User: The target is ribonuclease VapC9, from the unclassified ANME-2 cluster.

Target sequence: MKVIIDTNAFMIPVQFGVNIFSELERLGYKDHIAPSSVVRELKGLKMLSKGKDKLAANAGFTLSGECRQVITEGPADDAIVELAIEESCAVLTNDKELQERLANKNVAVVYLRGKTHLEIK

Starting nanobody, numbered sequentially: QVQLQESGGGLVQAGGSLRLSCAASAALSSFDGVGWYRQAPGKERAAAAAAIDDDYTMAADSVKGRFTISRDNAKNTVYLQMNSLKPEDTAVYYCAADDWYGGLDLYWGQGTQVTVSS

In silico complex, binder last:
């Protein structure tokens, strides 16, 4: 199964100590997708963020290099919704507005529960 | 080994504009991002704006809408257009580049002083 990882989800391993790739594989998601719009956001956060968020963005950027990268354009949220429909894949995100947009399109949502593990909504 | 050379700093009245330039010794496409940082007296150096590629830029909330970062790939030069300047923008402005594998370390220029008088 395929999953798109959003920008903030790439930061989860540093922010909360959760191995998102191991958790995604446990849930059956072995094809991990990083949209180029998400990778660009991570590069920008590496430069603009401070403290733990800077460390999280730097680690997240490194993790995105282990994913299948797909060229996308425009704002990351719009690119994620579009790509999820095109490739019939799930999305890992904790952004409630993005979760609602995905649910309205019958896209499966994976999210961080209790700051400890990933679940399918 | 990458050299960054800033220019265009100076004294300007509040509400005025300045354009900073940063000439890089390598092609801008060889970096994951290039940006401008600033350090006001007694404060930590902080990011003001970054250009990730030709089409994607970010700016700190404190300068959003007033500062615009841009690139000239043919000249290996990055620009910071600063409009509606405030005395709070008084700082040394540094060009910085994030290389392919630099992690958290950046290449830095020497800095250029911007002074905004009231």
């Amino acid at each position: 199964m395929k999953v798109i990882i959003d920008t903030n989800a790439f930061m989860i391993p540093v922010q909360f100590g959760v191995n998102i790739f191991s958790e995604l594989e446990r849930l059956g998601y072995k094809d991990h997708i990083a949209p180029s719009s998400v990778v660009r956001e991570l590069k920008g956060l590496k430069m603009l963020s401070k403290g733990k968020d800077k460390l999280a963005a730097n680690a997240g950027f490194t993790l995105s290099g282990e994913c299948r990268q797909v060229i996308t354009e425009g704002p990351a949220d719009d690119a994620i919704v579009e790509l999820a429909i095109e490739e019939s894949c799930a999305v890992l995100t904790n952004d409630k507005e993005l979760q609602e947009r995905l649910a309205n399109k019958n896209v499966a949502v994976v999210y961080l529960r209790g700051k400890t593990h990933l679940e399918i909504k | 080994q990458v050299q960054l050379q800033e220019s265009g700093g100076g004294l300007v009245q509040a509400g005025g504009s300045l354009r900073l330039s940063c000439a890089a010794s390598a092609a801008l496409s060889s970096f994951d991002g290039v940006g401008w940082y600033r350090q006001a007296p007694g404060k930590e150096r902080a990011a003001a704006a970054a250009a990730i590629d030709d089409d994607y830029t970010m700016a700190a909330d404190s300068v959003k809408g007033r500062f615009t970062i841009s690139r000239d790939n043919a000249k290996n030069t990055v620009y910071l257009q600063m409009n509606s300047l405030k005395p709070e923008d008084t700082a040394v402005y540094y060009c910085a580049a994030d290389d392919w594998y630099g992690g958290l370390d950046l290449y830095w220029g020497q800095g250029t002083q911007v002074t905004v008088s009231s």

Expert: All the structures and binding effects here come from computation rather than measurement.

User: In the first trial, do the nanobody mutations Y56E and L104G reduce its affinity for the target?

Expert: Yes, predicted affinity falls sharply. Y56 in CDR2 rests against target R40 and E41, and L104 in CDR3 against target K54, L55 and N58. The variant has no reliable pose, perhaps because glutamate repels E41 and glycine removes a hydrophobic contact. The starting design remains the baseline, which changes only when a trial beats it.

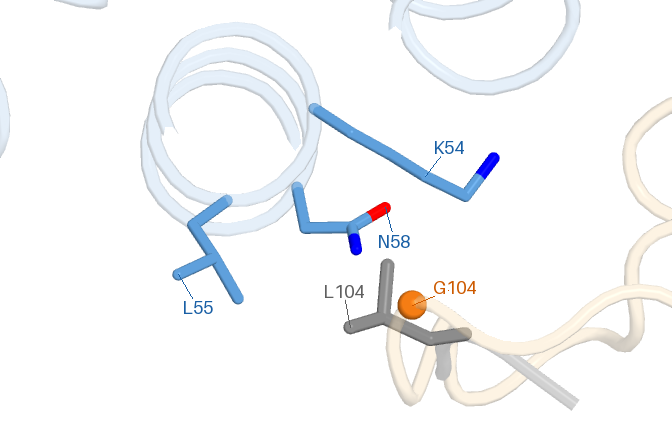
L104G beside target K54, L55 and N58, with the old side chain gray, the new one orange and target residues blue. Only one of the repeated predictions is pictured each time, with dashes for its possible hydrogen bonds; the discussion ignores those that don't recur across predictions.

User: Describe how the Y56F, G103S variant binds compared with the baseline.

Expert: It is predicted to bind more tightly. F56 keeps the contacts with target R40 and E41, so the tyrosine hydroxyl seems dispensable. In CDR3, G103 only grazes target K46 and N58, whereas S103 makes a backbone hydrogen bond to K46. Nearby, W100 and G102 gain backbone hydrogen bonds to target K46 and N58 respectively, and Y101 meets target F61. Serine may steady the loop, though neither mutation is tested alone. Both enter the baseline.

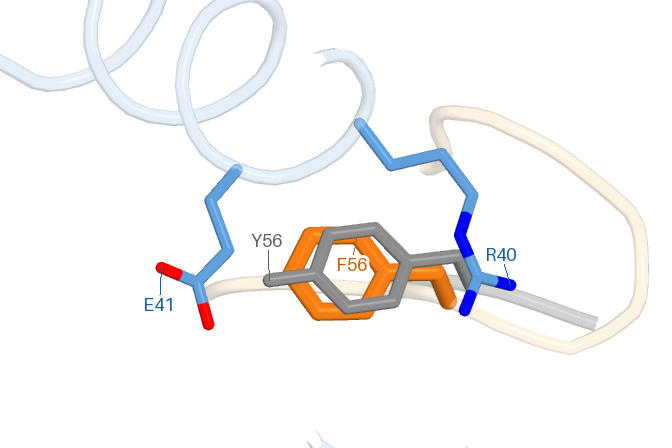
Y56F beside target R40 and E41.

User: Is binding worse or better with A50L and I52L?

Expert: Much worse, by prediction. In CDR2, A50 touches target M47, and I52 lies against target R40, K43 and G44. The variant cannot be placed with confidence. Leucine may crowd the space at 50 or fit the helix less closely at 52.

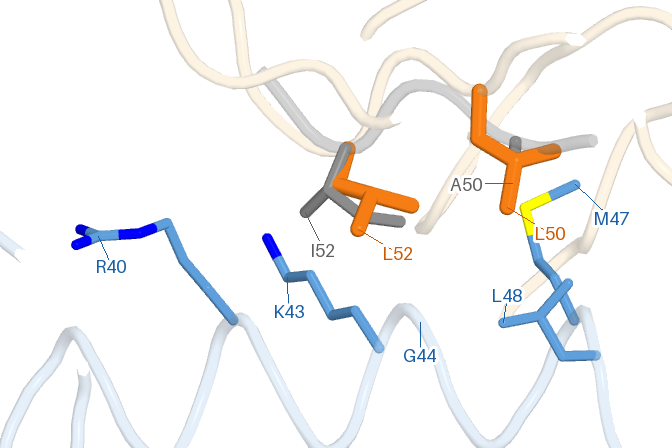
I52L and A50L near target R40, K43, G44, M47 and L48.

User: Do F56A and D98N reduce affinity?

Expert: Yes, the computed loss is large, and the pose becomes uncertain. Alanine removes the ring that covers target R40 and E41. Asparagine removes the charge that D98, in CDR3, uses for its salt bridge with target K46. Either could account for the loss.

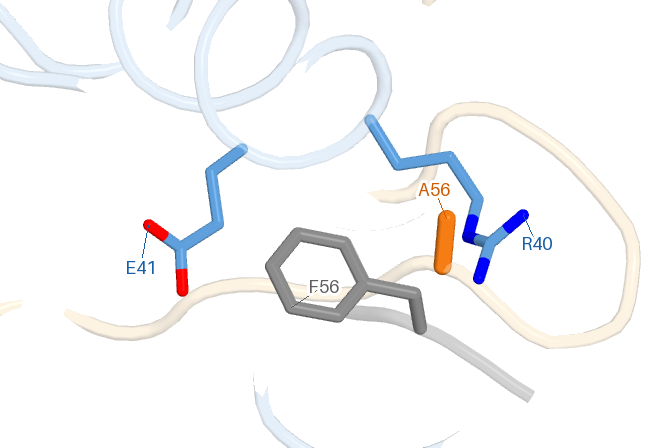
F56A beside target R40 and E41.

User: How does the D53N, S103R variant compare with the baseline?

Expert: Its predicted binding is far weaker. D53 in CDR2 forms a salt bridge with target R40, which neutral N53 only brushes. R103 loses serine's backbone hydrogen bond to target K46 and just grazes target N58. W100 also loses its bond to K46, and a new salt bridge from the binder's D32 to that lysine apparently cannot compensate.

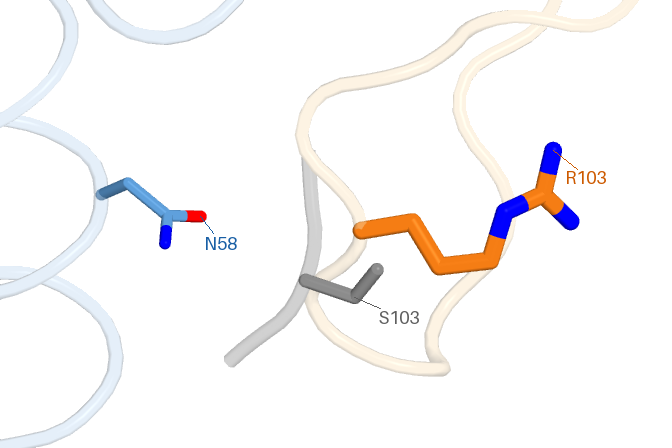
S103R beside target N58.

User: Is binding worse or better with G33S and S103T?

Expert: Far worse in the model, with no dependable pose. G33 in CDR1 lightly touches target M47, while S103 bonds to target K46 through the backbone. Both mutations add little bulk, so one of these sites may be sensitive to side-chain shape or backbone geometry.

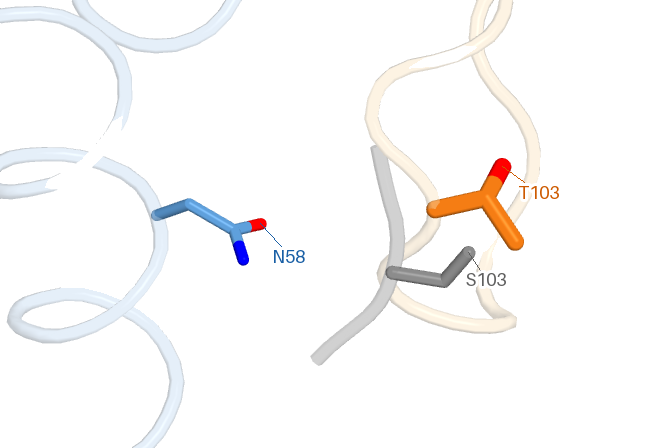
S103T near target N58.

User: Do F56L and D98I lower affinity?

Expert: Yes, predicted affinity drops steeply. L56 still touches target R40 but loses E41, and I98 trades the salt bridge with target K46 for contact with target M47. The binder shifts: A47 and W100 reach M47, and W100 also meets target K43, but D32 loses its salt bridge with K43 and framework Y37 its hydrogen bond to the M47 backbone. The new packing seems a poor substitute for those polar links.

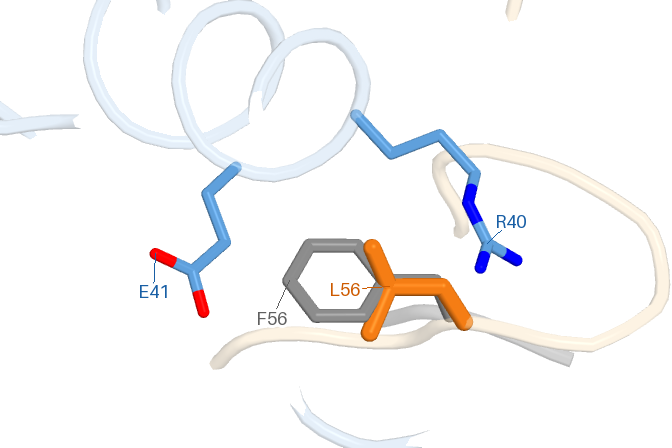
F56L beside target R40 and E41.

User: Describe the F56Y, L104V variant against the baseline.

Expert: It is expected to bind much more weakly. The restored tyrosine keeps the contacts with target R40 and E41. L104 reaches target K46, K54 and N58, but the shorter valine reaches only N58. W100 and G102 lose their backbone hydrogen bonds, and binder M58 leaves target L45, although D32 gains a salt bridge with K46 and D98 touches target M47. Leucine's length may help seat CDR3, but tyrosine could share the blame.

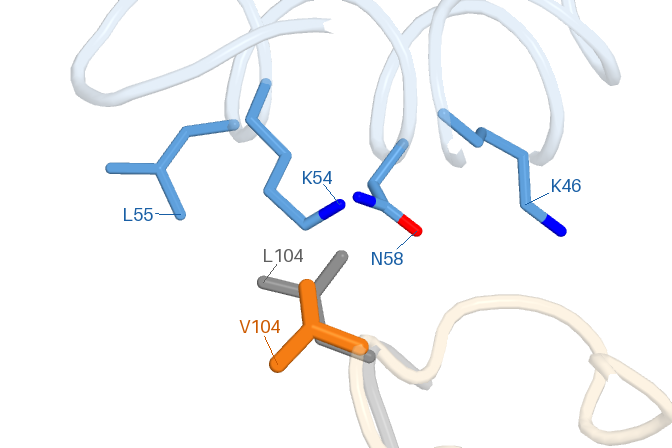
L104V near target K46, K54, L55 and N58.

User: Worse or better with F56M and M58E?

Expert: Predicted binding is much worse, and no clear pose emerges. The binder's M58, in CDR2, covers target G44, L45 and L48, a nonpolar patch where a charge is probably costly. Methionine at 56 also replaces the flat ring against target R40 and E41 with a flexible chain.

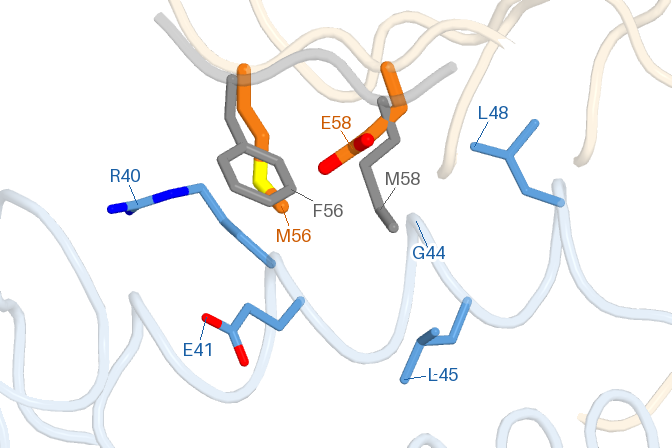
M58E and F56M near target R40, E41, G44, L45 and L48.

User: Do D32T and G33N reduce affinity?

Expert: Yes, greatly, according to the prediction. D32 in CDR1 leans on target K43 and forms a salt bridge with it, which threonine cannot do. Asparagine adds a polar side chain where G33 skims target M47. With the variant's placement uncertain, the lost charge is only a plausible cause.

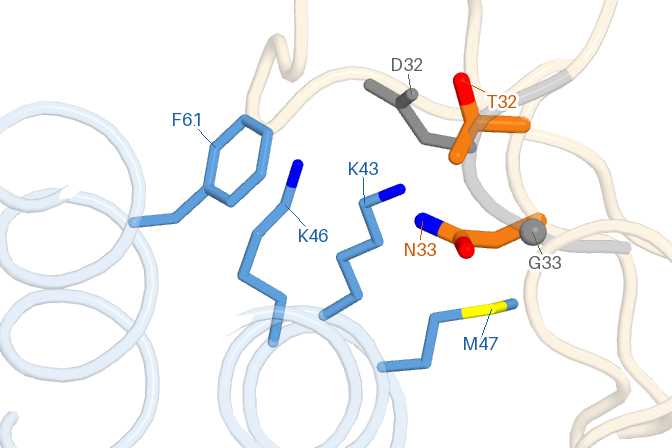
D32T and G33N near target K43, K46, M47 and F61.

User: How does the V34I, D53G variant bind relative to the baseline?

Expert: Far more weakly, the model suggests, and without a trustworthy pose. V34 in CDR1 has only marginal contact with target M47, and isoleucine enlarges it. Glycine at 53 removes the salt bridge with target R40. Both replacements of D53 accompany large losses, consistent with that charge mattering.

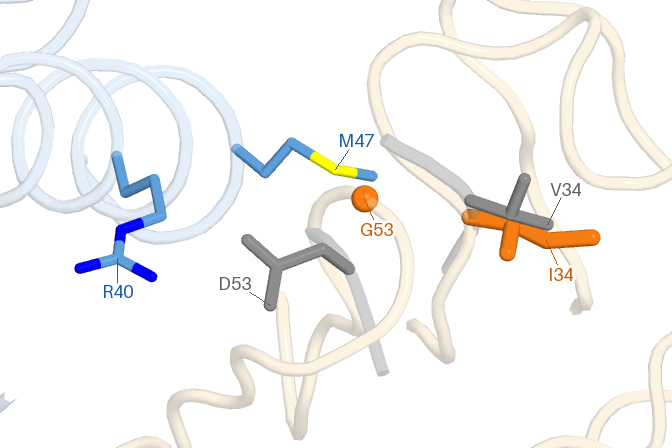
V34I and D53G near target R40 and M47.

User: Is binding worse or better with G35N and A50L?

Expert: Much worse, as computed, with the pose unresolved. G35 in CDR1 sits at the edge of target M47, and A50 rests against it. Their small size may leave room for that methionine, which larger side chains would take away.

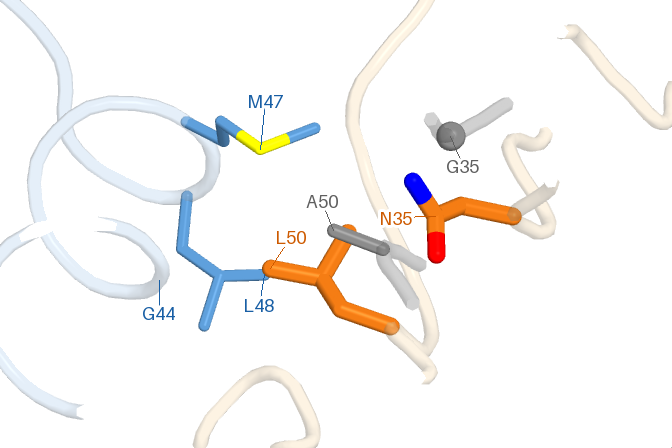
A50L and G35N near target G44, M47 and L48.

User: Do A50H and G102H cost affinity?

Expert: Yes, the predicted cost is large, and the binder has no convincing placement. Histidine puts a bulky, polar ring where A50 meets target M47. At 102, it may distort the CDR3 backbone that lets glycine hydrogen-bond to target N58.

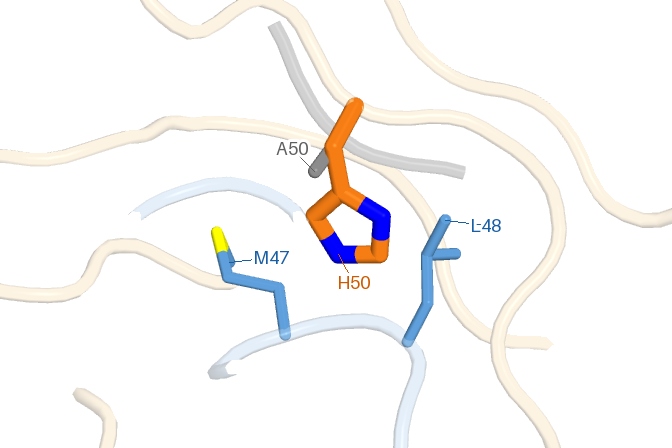
A50H beside target M47 and L48.

User: Describe how the I52Q, S103Q variant compares with the baseline.

Expert: It is modelled as binding far more weakly, with no reliable pose. I52 offers a branched, nonpolar surface to target R40, K43 and G44, which glutamine may match poorly. The longer side chain at 103 might also unsettle the backbone hydrogen bond to target K46.

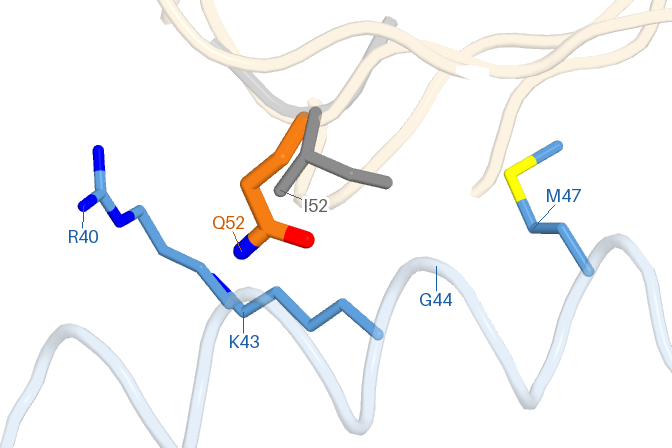
I52Q near target R40, K43, G44 and M47, with the variant laid onto the earlier design's pose.

User: Worse or better with D98K and L104R?

Expert: Far worse, by prediction. K98 puts a positive charge close to target K46, where aspartate forms a salt bridge. R104 makes no lasting contact, giving up leucine's hold on target K46, K54 and N58. The backbone hydrogen bonds from W100 and G102 disappear too. Repulsion from the target's lysines is a likely contributor.

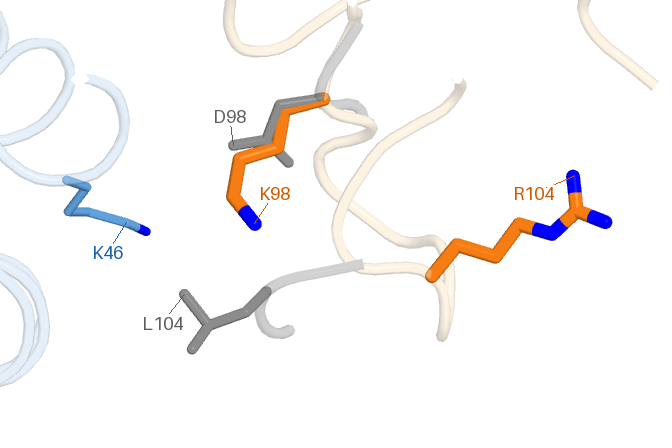
L104R and D98K near target K46, with the old binder laid onto the new pose.

User: Do W100K and L106F reduce affinity?

Expert: No, they raise predicted affinity. K100 keeps tryptophan's hydrogen bond to target K46, which uses the backbone and so need not depend on the ring. L106 in CDR3 has no consistent contact, whereas F106 lies against target M47 and K54. Y37 gains a hydrogen bond to K54, D32 meets target F61, and D98 adds packing against K46. The phenylalanine may fill a gap, but the gain belongs to the pair, and both join the baseline.

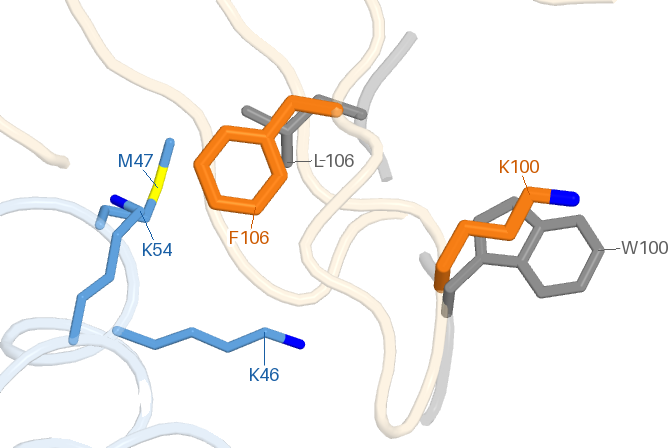
L106F and W100K near target K46, M47 and K54.

User: How does the D98E, G102H variant bind compared with this baseline?

Expert: Much more weakly, in the prediction. E98 keeps the salt bridge with target K46 but loses the packing against it, and H102 loses glycine's backbone hydrogen bond to target N58. D32 gives up packing against target K43 and F61, and Y37 its bond to target K54. New links from D32 to K46 and S103 to N58 seem not to make up for this.

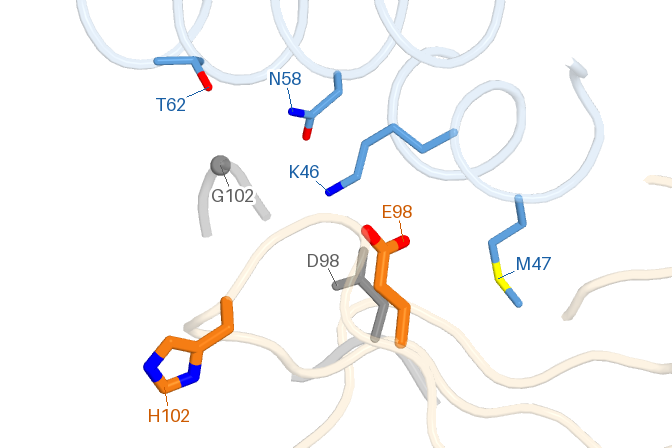
D98E and G102H near target K46, M47, N58 and T62.

User: Is binding worse or better with F56V and S103R?

Expert: The computed binding is far worse, and the pose is uncertain. Valine probably cannot span target R40 and E41 as the ring does. Arginine again replaces the small serine that bonds to target K46, this time in the improved CDR3.

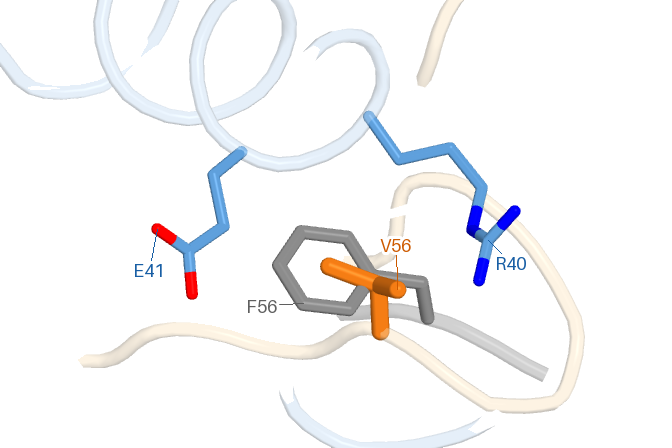
F56V beside target R40 and E41.

User: Do G33V and S103R reduce affinity?

Expert: Yes, they reduce predicted affinity. V33 turns glycine's glancing touch on target M47 into real packing, binder A47 also reaches M47, and D32 gains a salt bridge with target K46. But R103 has no stable contact, D98 loses its packing against K46, and L104 leaves K46 and target K54. Arginine may be disturbing CDR3, so valine's own effect remains unclear, and neither is kept.

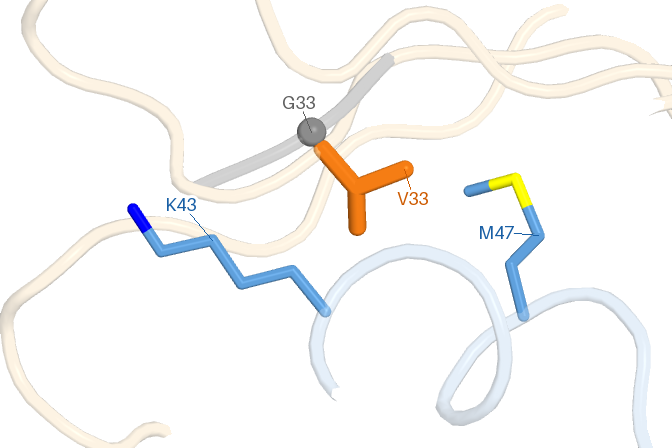
G33V beside target K43 and M47.

User: Which design is best overall, and what does this target want from a binder?

Expert: The best carries Y56F, W100K, G103S and L106F. It is predicted to bind far better than the starting design, with a confidently modelled interface.

Final sequence: QVQLQESGGGLVQAGGSLRLSCAASAALSSFDGVGWYRQAPGKERAAAAAAIDDDFTMAADSVKGRFTISRDNAKNTVYLQMNSLKPEDTAVYYCAADDKYGSLDFYWGQGTQVTVSS

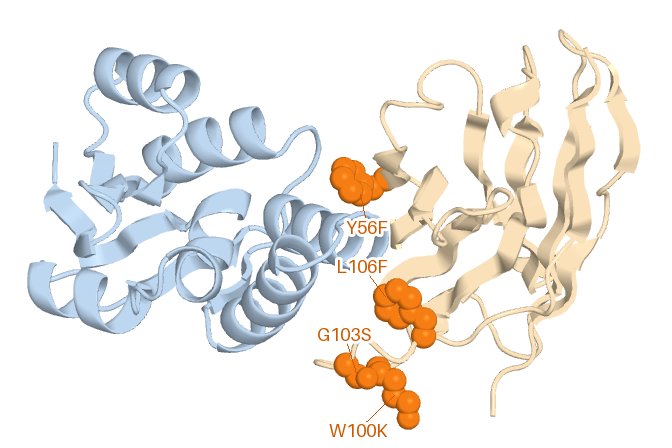
The final complex, with the target pale blue, the binder pale orange and side chains that differ from the start as orange spheres.

The predictions favor a binder that answers the positive charges on this helical surface with aspartates: D53 for target R40, D32 for target K43 and D98 for target K46. They favor nonpolar packing alongside, with F56 over target R40 and E41, I52 and M58 around target G44, and L104 and F106 against target K54. Target M47 is met by small A50, by F106 and by Y37, which hydrogen-bonds to its backbone. In CDR3, small G102 and S103 suit the backbone hydrogen bonds to target N58 and K46, position 100 accepts lysine, and Y101 reaches target F61 and T62.

Because mutations come in pairs, each preference is an inference. The predictions argue against removing those negative charges, losing the ring at 56, shortening L104, enlarging 50, 102 or 103, charging the binder's position 58, or placing positive side chains at 98, 103 or 104 near the target's lysines.